Student: The target is a MarR family transcriptional regulator: MDAESLMKKYMVDDDSRKQAIFASIFVMQNKLQTTCDKLDPELTMKQWLLLAIADSVDETLTLTKLGELMGCSRQNVKKLAIALEKKGFIEIEQNEKDSRAICLVTKDRVQEYSKKVRGMQEKVLQLLFEDFTEKEVEQLFFGIMKLSIGIENVKNYVENNDVGE

The starting nanobody, numbered sequentially along its chain, is: EVQLVESGGGLVQAGGSLGLSCSASGLDFSTYTMGWYRQAPGKQREFVARIDTDGDTYYADTVKGRFTISRDNAKNTVYLQMNSLKPEDTAVYYCSSSLLYSYKYWGQGTLVTVSS

A model of the two together, with the target as the first chain:
């Protein structure tokens, strides 16, 4: 193995790659949101995401649980939900077993909307991954799932080191 | 394009049984949660049963113990076995497929009528 081949193999270390991945999550979220918000006249990207999560499950979810799934505060979820309710996509309801728990119920308009936007959403995903092989998509998917577990590790560390000062 | 096609609906006497099936195409079936919903006239569509990719099943309280959902990934088909049918089970039954962070796909529905 010549020195040039060895140098190319080890030019970038794992710590540099981890740093780049960490920063890229924030940058890509911003770029995707800004770009995709221009495509849909009815919903912002975050409104779309809340609705997609709520529609993809079969049970009625609380605003707190939706916040956990979206990675944002219950307060932010409530703001998005109010906008979606005004647009006729959901109803905000009180839980029958726990009157303090506020839940989100999707309405039939979601099916109408999804049929309308599905072609455009499929095109966006096609373009986003057009330079990927199937194996690269699979590797990225499992990497993202592992990273979500890693976020829980960071969360636990923060909670255990959050002294009341 | 994704298509979900239900079959097996019809007229059945109270206390009887009926099997529904839903054939899926245009999706990677084994990676989707599959489910059944129903809608009686003048009512909202309601959840009936779900089967996850690992085979775990979930049922609405109103059908638990009477209905059984199953899937055959080799045939891209999900089934709903309905036993001990009651007139209140009369509805259009819809097949659904879902993946987290995505809107559900829906079939056209199949009518089940349970006569007393």
């Amino acid at each position: 193995m010549d020195a040039e081949s060895l140098m190319k193999k080890y030019m970038v270390d794992d710590d540099s790659r981890k740093q780049a991945i960490f920063a890229s999550i924030f940058v890509m979220q911003n770029k995707l949101q800004t770009t995709c918000d221009k495509l849909d006249p009815e919903l912002t990207m975050k409104q779309w995401l809340l609705l997609a999560i709520a529609d993809s499950v079969d049970e009625t979810l609380t605003l707190t649980k939706l916040g956990e799934l979206m990675g944002c505060s219950r307060q932010n979820v409530k703001k998005l939900a109010i906008a979606l309710e005004k647009k006729g996509f959901i109803e905000i309801e009180q839980n029958e077993k726990d009157s303090r728990a506020i839940c989100l119920v999707t309405k039939d308009r979601v099916q109408e909307y999804s049929k309308k936007v599905r072609g455009m959403q499929e095109k966006v995903l096609q373009l986003l991954f057009e330079d990927f092989t199937e194996k690269e998509v699979e590797q990225l998917f499992f990497g993202i799932m592992k990273l979500s577990i890693g976020i829980e590790n960071v969360k636990n560390y923060v909670e255990n080191n959050d002294v009341g000062e | 394009e994704v298509q979900l096609v239900e079959s097996g609906g019809g007229l059945v006497q109270a206390g009887g049984s009926l099997g529904l099936s839903c054939s899926a195409s245009g999706l990677d079936f084994s990676t989707y949660t599959m489910g059944w919903y129903r809608q009686a006239p003048g009512k909202q569509r309601e959840f009936v049963a779900r089967i996850d990719t690992d085979g775990d099943t979930y049922y609405a309280d109103t059908v638990k113990g009477r209905f059984t959902i199953s899937r055959d990934n080799a045939k891209n088909t999900v089934y709903l076995q309905m036993n001990s049918l009651k007139p209140e089970d009369t509805a259009v039954y819809y097949c659904s497929s879902s993946l987290l962070y995505s809107y559900k796909y829906w079939g056209q529905g199949t009518l089940v009528t349970v006569s007393s």

Tutor: Every structure and binding outcome here is a computed prediction, not an experimental measurement.

Student: Would S to L at position 98, with S to Y at position 102, be a gain or a loss for binding?

Tutor: A predicted loss. Both small CDR3 serines graze the target's S56, and S102 also brushes its A52. The mutant has no reliable placement on the target, so its contacts are unknown. The added bulk may crowd the loop.

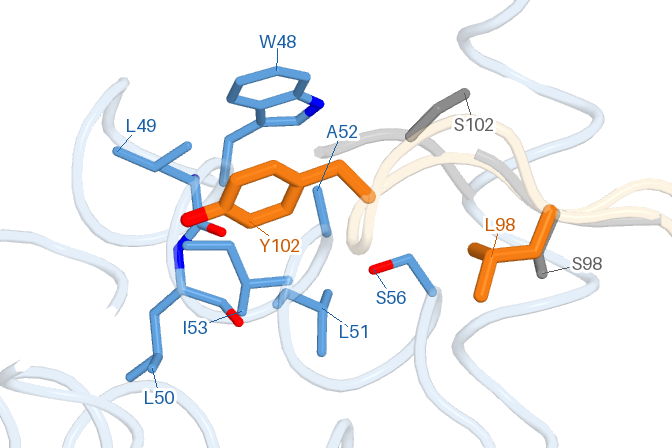
S to L at 98 and S to Y at 102, overlaid on the earlier pose near target W48, A52, I53 and S56, with old side chains gray, new ones orange and target residues blue. These views use one predicted model apiece and draw its polar contacts as dashes; only those that persist from model to model count as bonds in the text.

Student: I'm thinking about T to N at position 33, Y to L at 101 and Y to F at 105. Worth it?

Tutor: Probably not; binding is predicted to fall. T33 in CDR1 makes no lasting contact. In CDR3, Y101 rests against target I53, and Y105 lies against target R118 and hydrogen-bonds to it. The mutant's pose is uncertain, and I can't single out a cause.

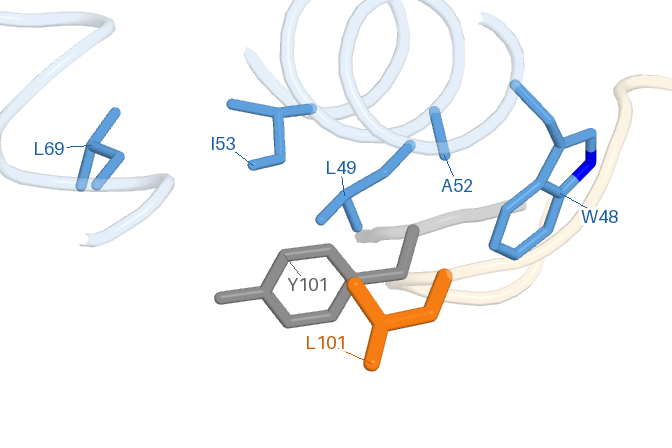
Y to L at 101, with target W48, L49, A52 and I53.

Student: Is L to K at position 100, with S to G at 102, an upgrade?

Tutor: No, a predicted downgrade, with no dependable pose. L100 only skims target S56 and V57, so the old contacts explain little. Lysine adds charge and glycine adds flexibility, and either might unsettle CDR3.

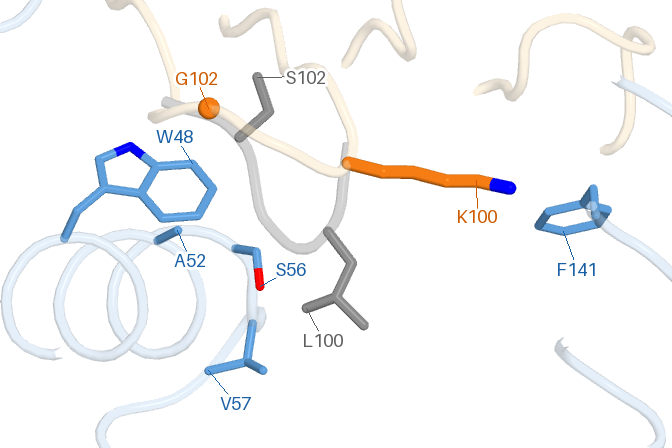
L to K at 100 and S to G at 102, with target W48, A52, S56 and V57.

Student: Is the mutant with S to T at position 102 and Y to S at 105 an improvement or a regression over the running best?

Tutor: A predicted regression, and its placement is unclear. Threonine is a modest change at a light contact, while serine removes the ring lying against target R118. Shrinking position 105 that far may matter, but it isn't tested alone.

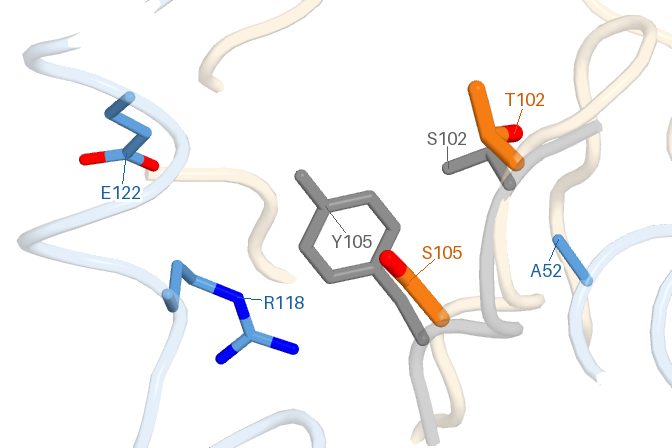
S to T at 102 and Y to S at 105, with target A52, R118 and E122.

Student: Can you tell me whether S to G at position 98, with L to V at 100, improves or worsens binding?

Tutor: It is predicted to worsen it, leaving no trustworthy pose. Both original residues sit at the fringe of the interface, by target S56. Those faint contacts don't account for the drop; a change in loop shape might.

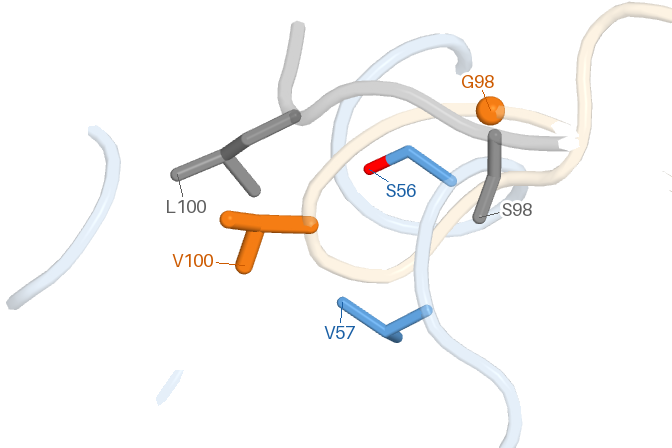
S to G at 98 and L to V at 100, overlaid on the earlier pose beside target S56 and V57.

Student: Would Y to L at position 101, with Y to S at 103, be a gain or a loss?

Tutor: A computed loss. Binder Y103 nestles among the target's helical residues W48, L51, A52, D55, V110, Y113 and S114, and hydrogen-bonds to W48. The mutant's pose is unresolved, but serine would presumably leave that largely hydrophobic pocket empty. The ring against target I53 goes too.

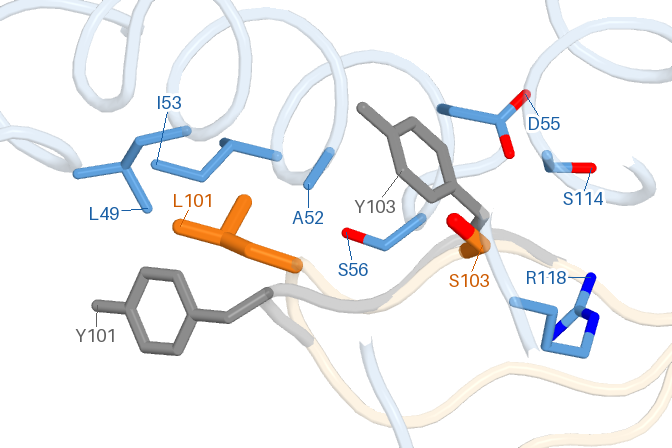
Y to L at 101 and Y to S at 103, overlaid on the earlier pose near target A52, I53, D55 and S114.

Student: What about Y to V at position 101 and K to R at 104? Worth it?

Tutor: Probably not; weaker binding is expected, with no settled pose. Binder K104 forms a salt bridge with target D58 and hydrogen-bonds to the backbone of D55, S56 and V57. Arginine keeps the charge, but its broad, flat tip may not fit where lysine's compact one does. Valine's shorter reach toward target I53 could also be responsible.

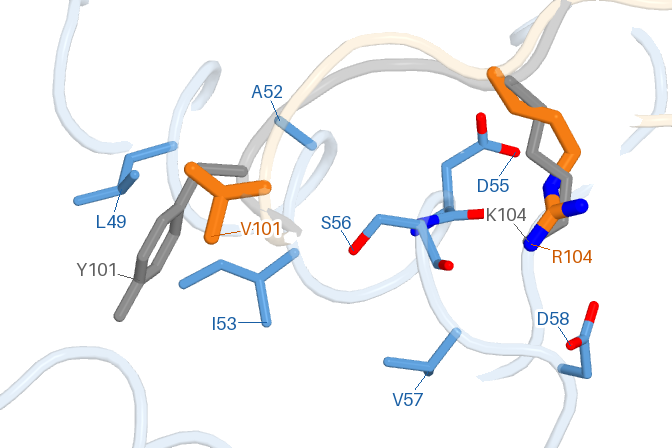
Y to V at 101 and K to R at 104, overlaid on the earlier pose near target I53, D55, S56, V57 and D58.

Student: Is T to K at position 33, with R to E at 50, an upgrade?

Tutor: No, it is modelled as a downgrade, and can't be placed with confidence. R50 in CDR2 forms a salt bridge with target D58, whereas T33 has no regular partner. Glutamate would set one negative charge against another, so repulsion is a plausible cause.

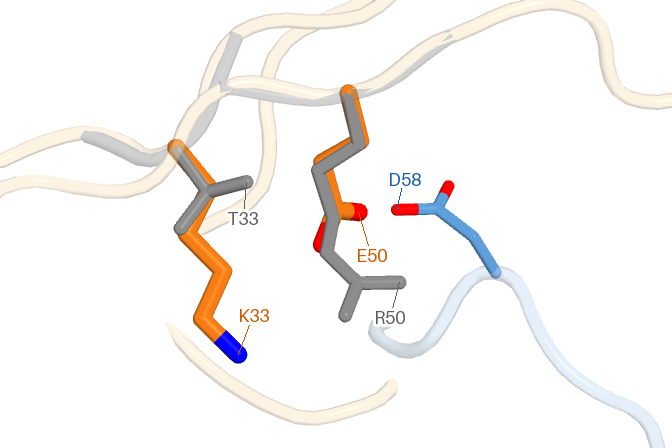
T to K at 33 and R to E at 50, overlaid on the earlier pose beside target D58.

Student: Take S to E at position 98, Y to V at 101 and K to R at 104. Improvement or regression?

Tutor: A predicted regression, again without a firm pose. This repeats the earlier pair at 101 and 104, adding an acid where serine grazes target S56. The pair already fares badly, so we learn only that glutamate doesn't rescue it.

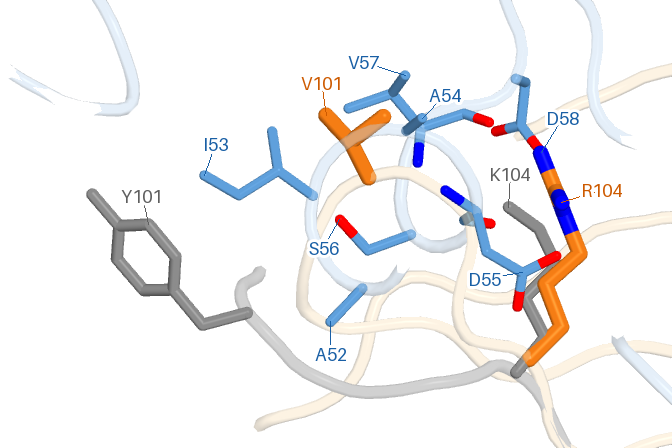
Y to V at 101 and K to R at 104, overlaid on the earlier pose along target A52 to D58.

Student: Does T to H at position 33, with Y to V at 103, improve or worsen binding?

Tutor: It worsens predicted binding, and the pose is doubtful. With T33 making no steady contact, I suspect position 103. Valine is hydrophobic, but probably too short to fill the pocket between target W48 and Y113. The starting design remains the running best.

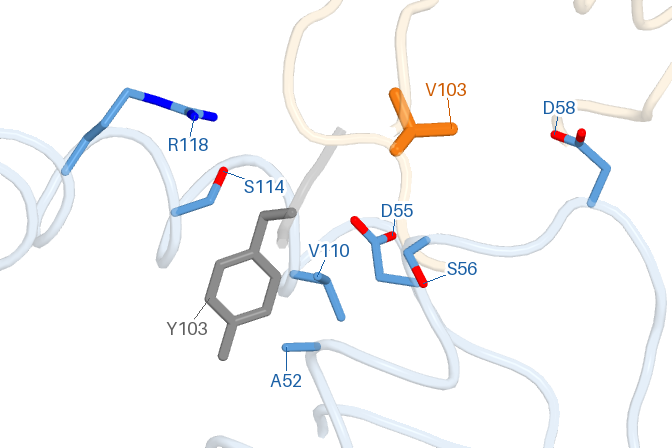
Y to V at 103, overlaid on the earlier pose near target A52, D55, V110 and S114.

Student: Would Y to F at position 103, with Y to F at 105, be a gain or a loss?

Tutor: A large predicted gain, and this mutant becomes the running best. F103 contacts the same pocket residues as the tyrosine, without the hydrogen bonds to target W48. F105 still lies against target R118, also without its hydrogen bond.

Burying a hydroxyl costs its interactions with water, so a plain ring may suit the pocket better. The mutations come together, though, and neither gets sole credit. F105 also appears in an earlier losing mutant, so it guarantees nothing.

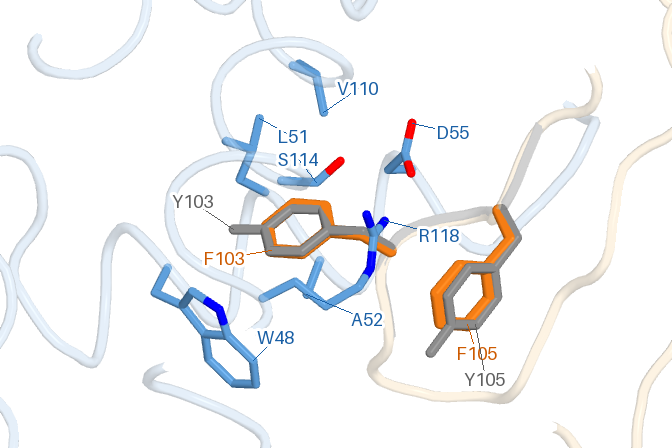
Y to F at 103 and 105, with target W48, L51, A52, D55, V110, S114 and R118.

Student: I'm considering L to I at position 100 and F to I at 105. Worth it?

Tutor: Not for binding; no real change is expected, so the running best stands. I100 skims target S56 just as leucine does. I105 only brushes target R118, which suggests that close ring packing there is dispensable in this background.

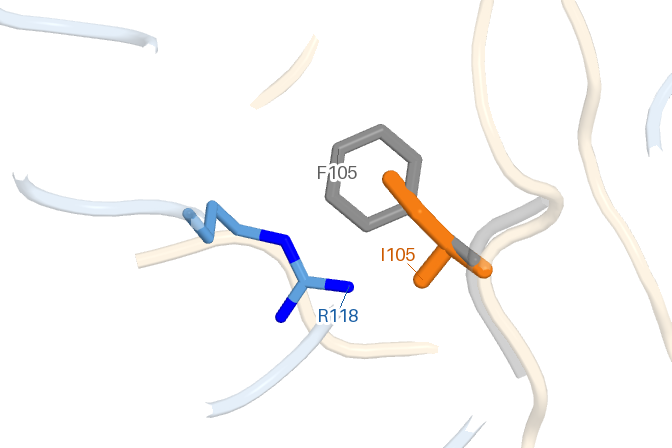
F to I at 105, beside target R118.

Student: Is F to W at position 103, with K to S at 104 and F to M at 105, an upgrade?

Tutor: No, a large predicted downgrade, with no credible pose. Tryptophan may overfill the pocket, and serine cannot replace lysine's salt bridge to target D58. Methionine replaces the ring against target R118, though the isoleucine result makes that the weaker suspect.

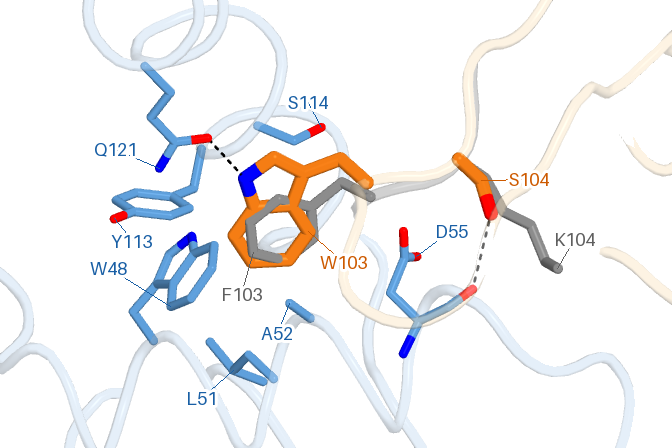
F to W at 103 and K to S at 104, with target W48, L51, A52, D55 and Y113.

Student: Is D to E at position 52, with L to A at 99 and S to Q at 102, an improvement or a regression?

Tutor: A predicted improvement, and all three carry forward into the running best. Binder position 52, in CDR2, has no steady contact before or after. A99 still grazes target S56, and Q102 still grazes target A52 and S56. These unchanged contacts don't explain the gain, though they show that a larger residue can fit at 102.

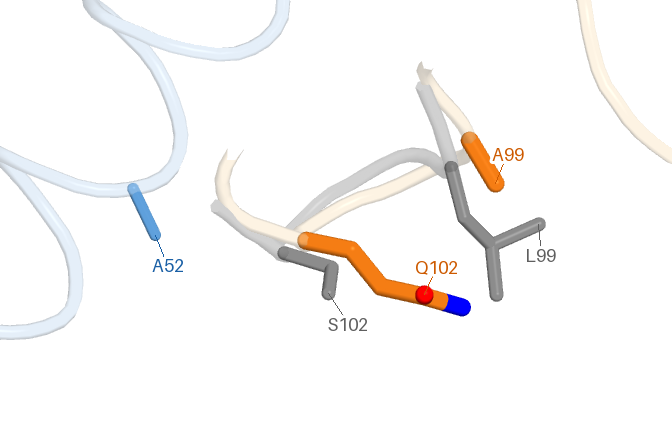
L to A at 99 and S to Q at 102, with target A52.

Student: Can you tell me whether D to S at position 56, with A to R at 99, improves or worsens binding?

Tutor: It improves predicted binding, and both join the running best. The binder's position 56, in CDR2, has no stable contact either way, and R99 merely brushes the target's S56, as alanine does. No new contact explains it. Both mutations make the binder more positive, which might suit the target's acidic D55, D58 and E59.

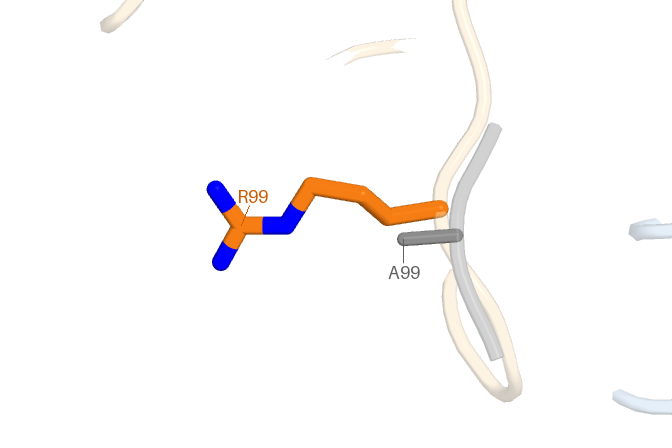
A to R at 99, with no target residue close enough to be drawn.

Student: Would R to Y at position 50, with S to V at 98, be a gain or a loss?

Tutor: A large predicted loss. In the running best, R50 forms salt bridges with target D58 and E59, while Y50 hardly reaches D58. Binder F47 also loses its packing against D58, and K104 its hydrogen bond to the target's S56 backbone. V98 grazes that S56 much as serine does, so the missing positive charge is the likelier cause.

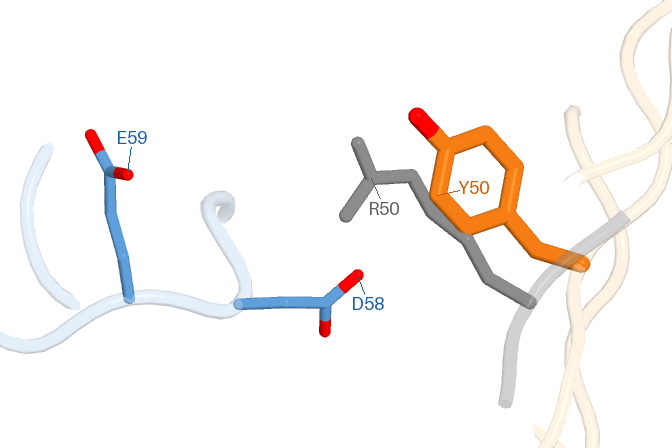
R to Y at 50, with target D58 and E59.

Student: Which design is best overall?

Tutor: The one carrying E52, S56, R99, Q102, F103 and F105. It is predicted to bind far better than the start, with a confidently modelled interface: EVQLVESGGGLVQAGGSLGLSCSASGLDFSTYTMGWYRQAPGKQREFVARIETDGSTYYADTVKGRFTISRDNAKNTVYLQMNSLKPEDTAVYYCSSSRLYQFKFWGQGTLVTVSS

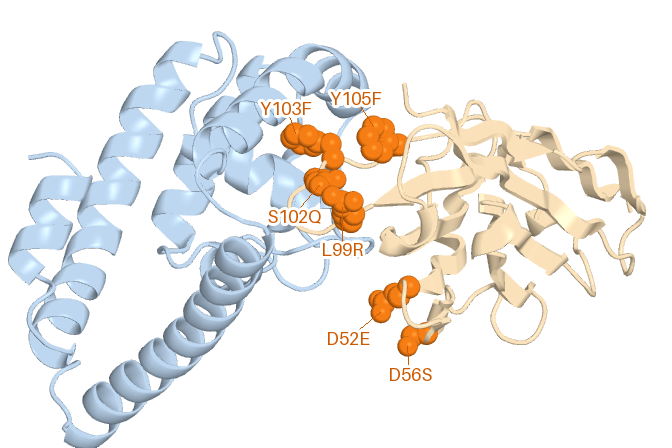
The whole final complex, with the target pale blue, the binder pale orange and side chains that differ from the start as orange spheres.

Student: So what does this target want from a binder?

Tutor: The predictions favor a filled hydrophobic pocket and positive charges facing an acidic loop. Phenylalanine at binder position 103 suits the pocket around target W48, L51, V110 and Y113. Binder R50 pairs with the loop's D58 and E59, while K104 pairs with D58 and hydrogen-bonds to the nearby backbone.

Around these, keep Y101 against target L49 and I53, and a hydrophobic residue such as phenylalanine or isoleucine at 105, by target R118. The binder's framework contributes too, though no mutation tests it: Y37 and F47 meet target D58, R45 pairs with D108, and W106 rests against Q111.

The predictions argue against a small residue or tryptophan at 103, an acidic or neutral replacement for R50, swapping K104, and shrinking Y101. Each of those warnings comes from combined mutations, so it remains an inference.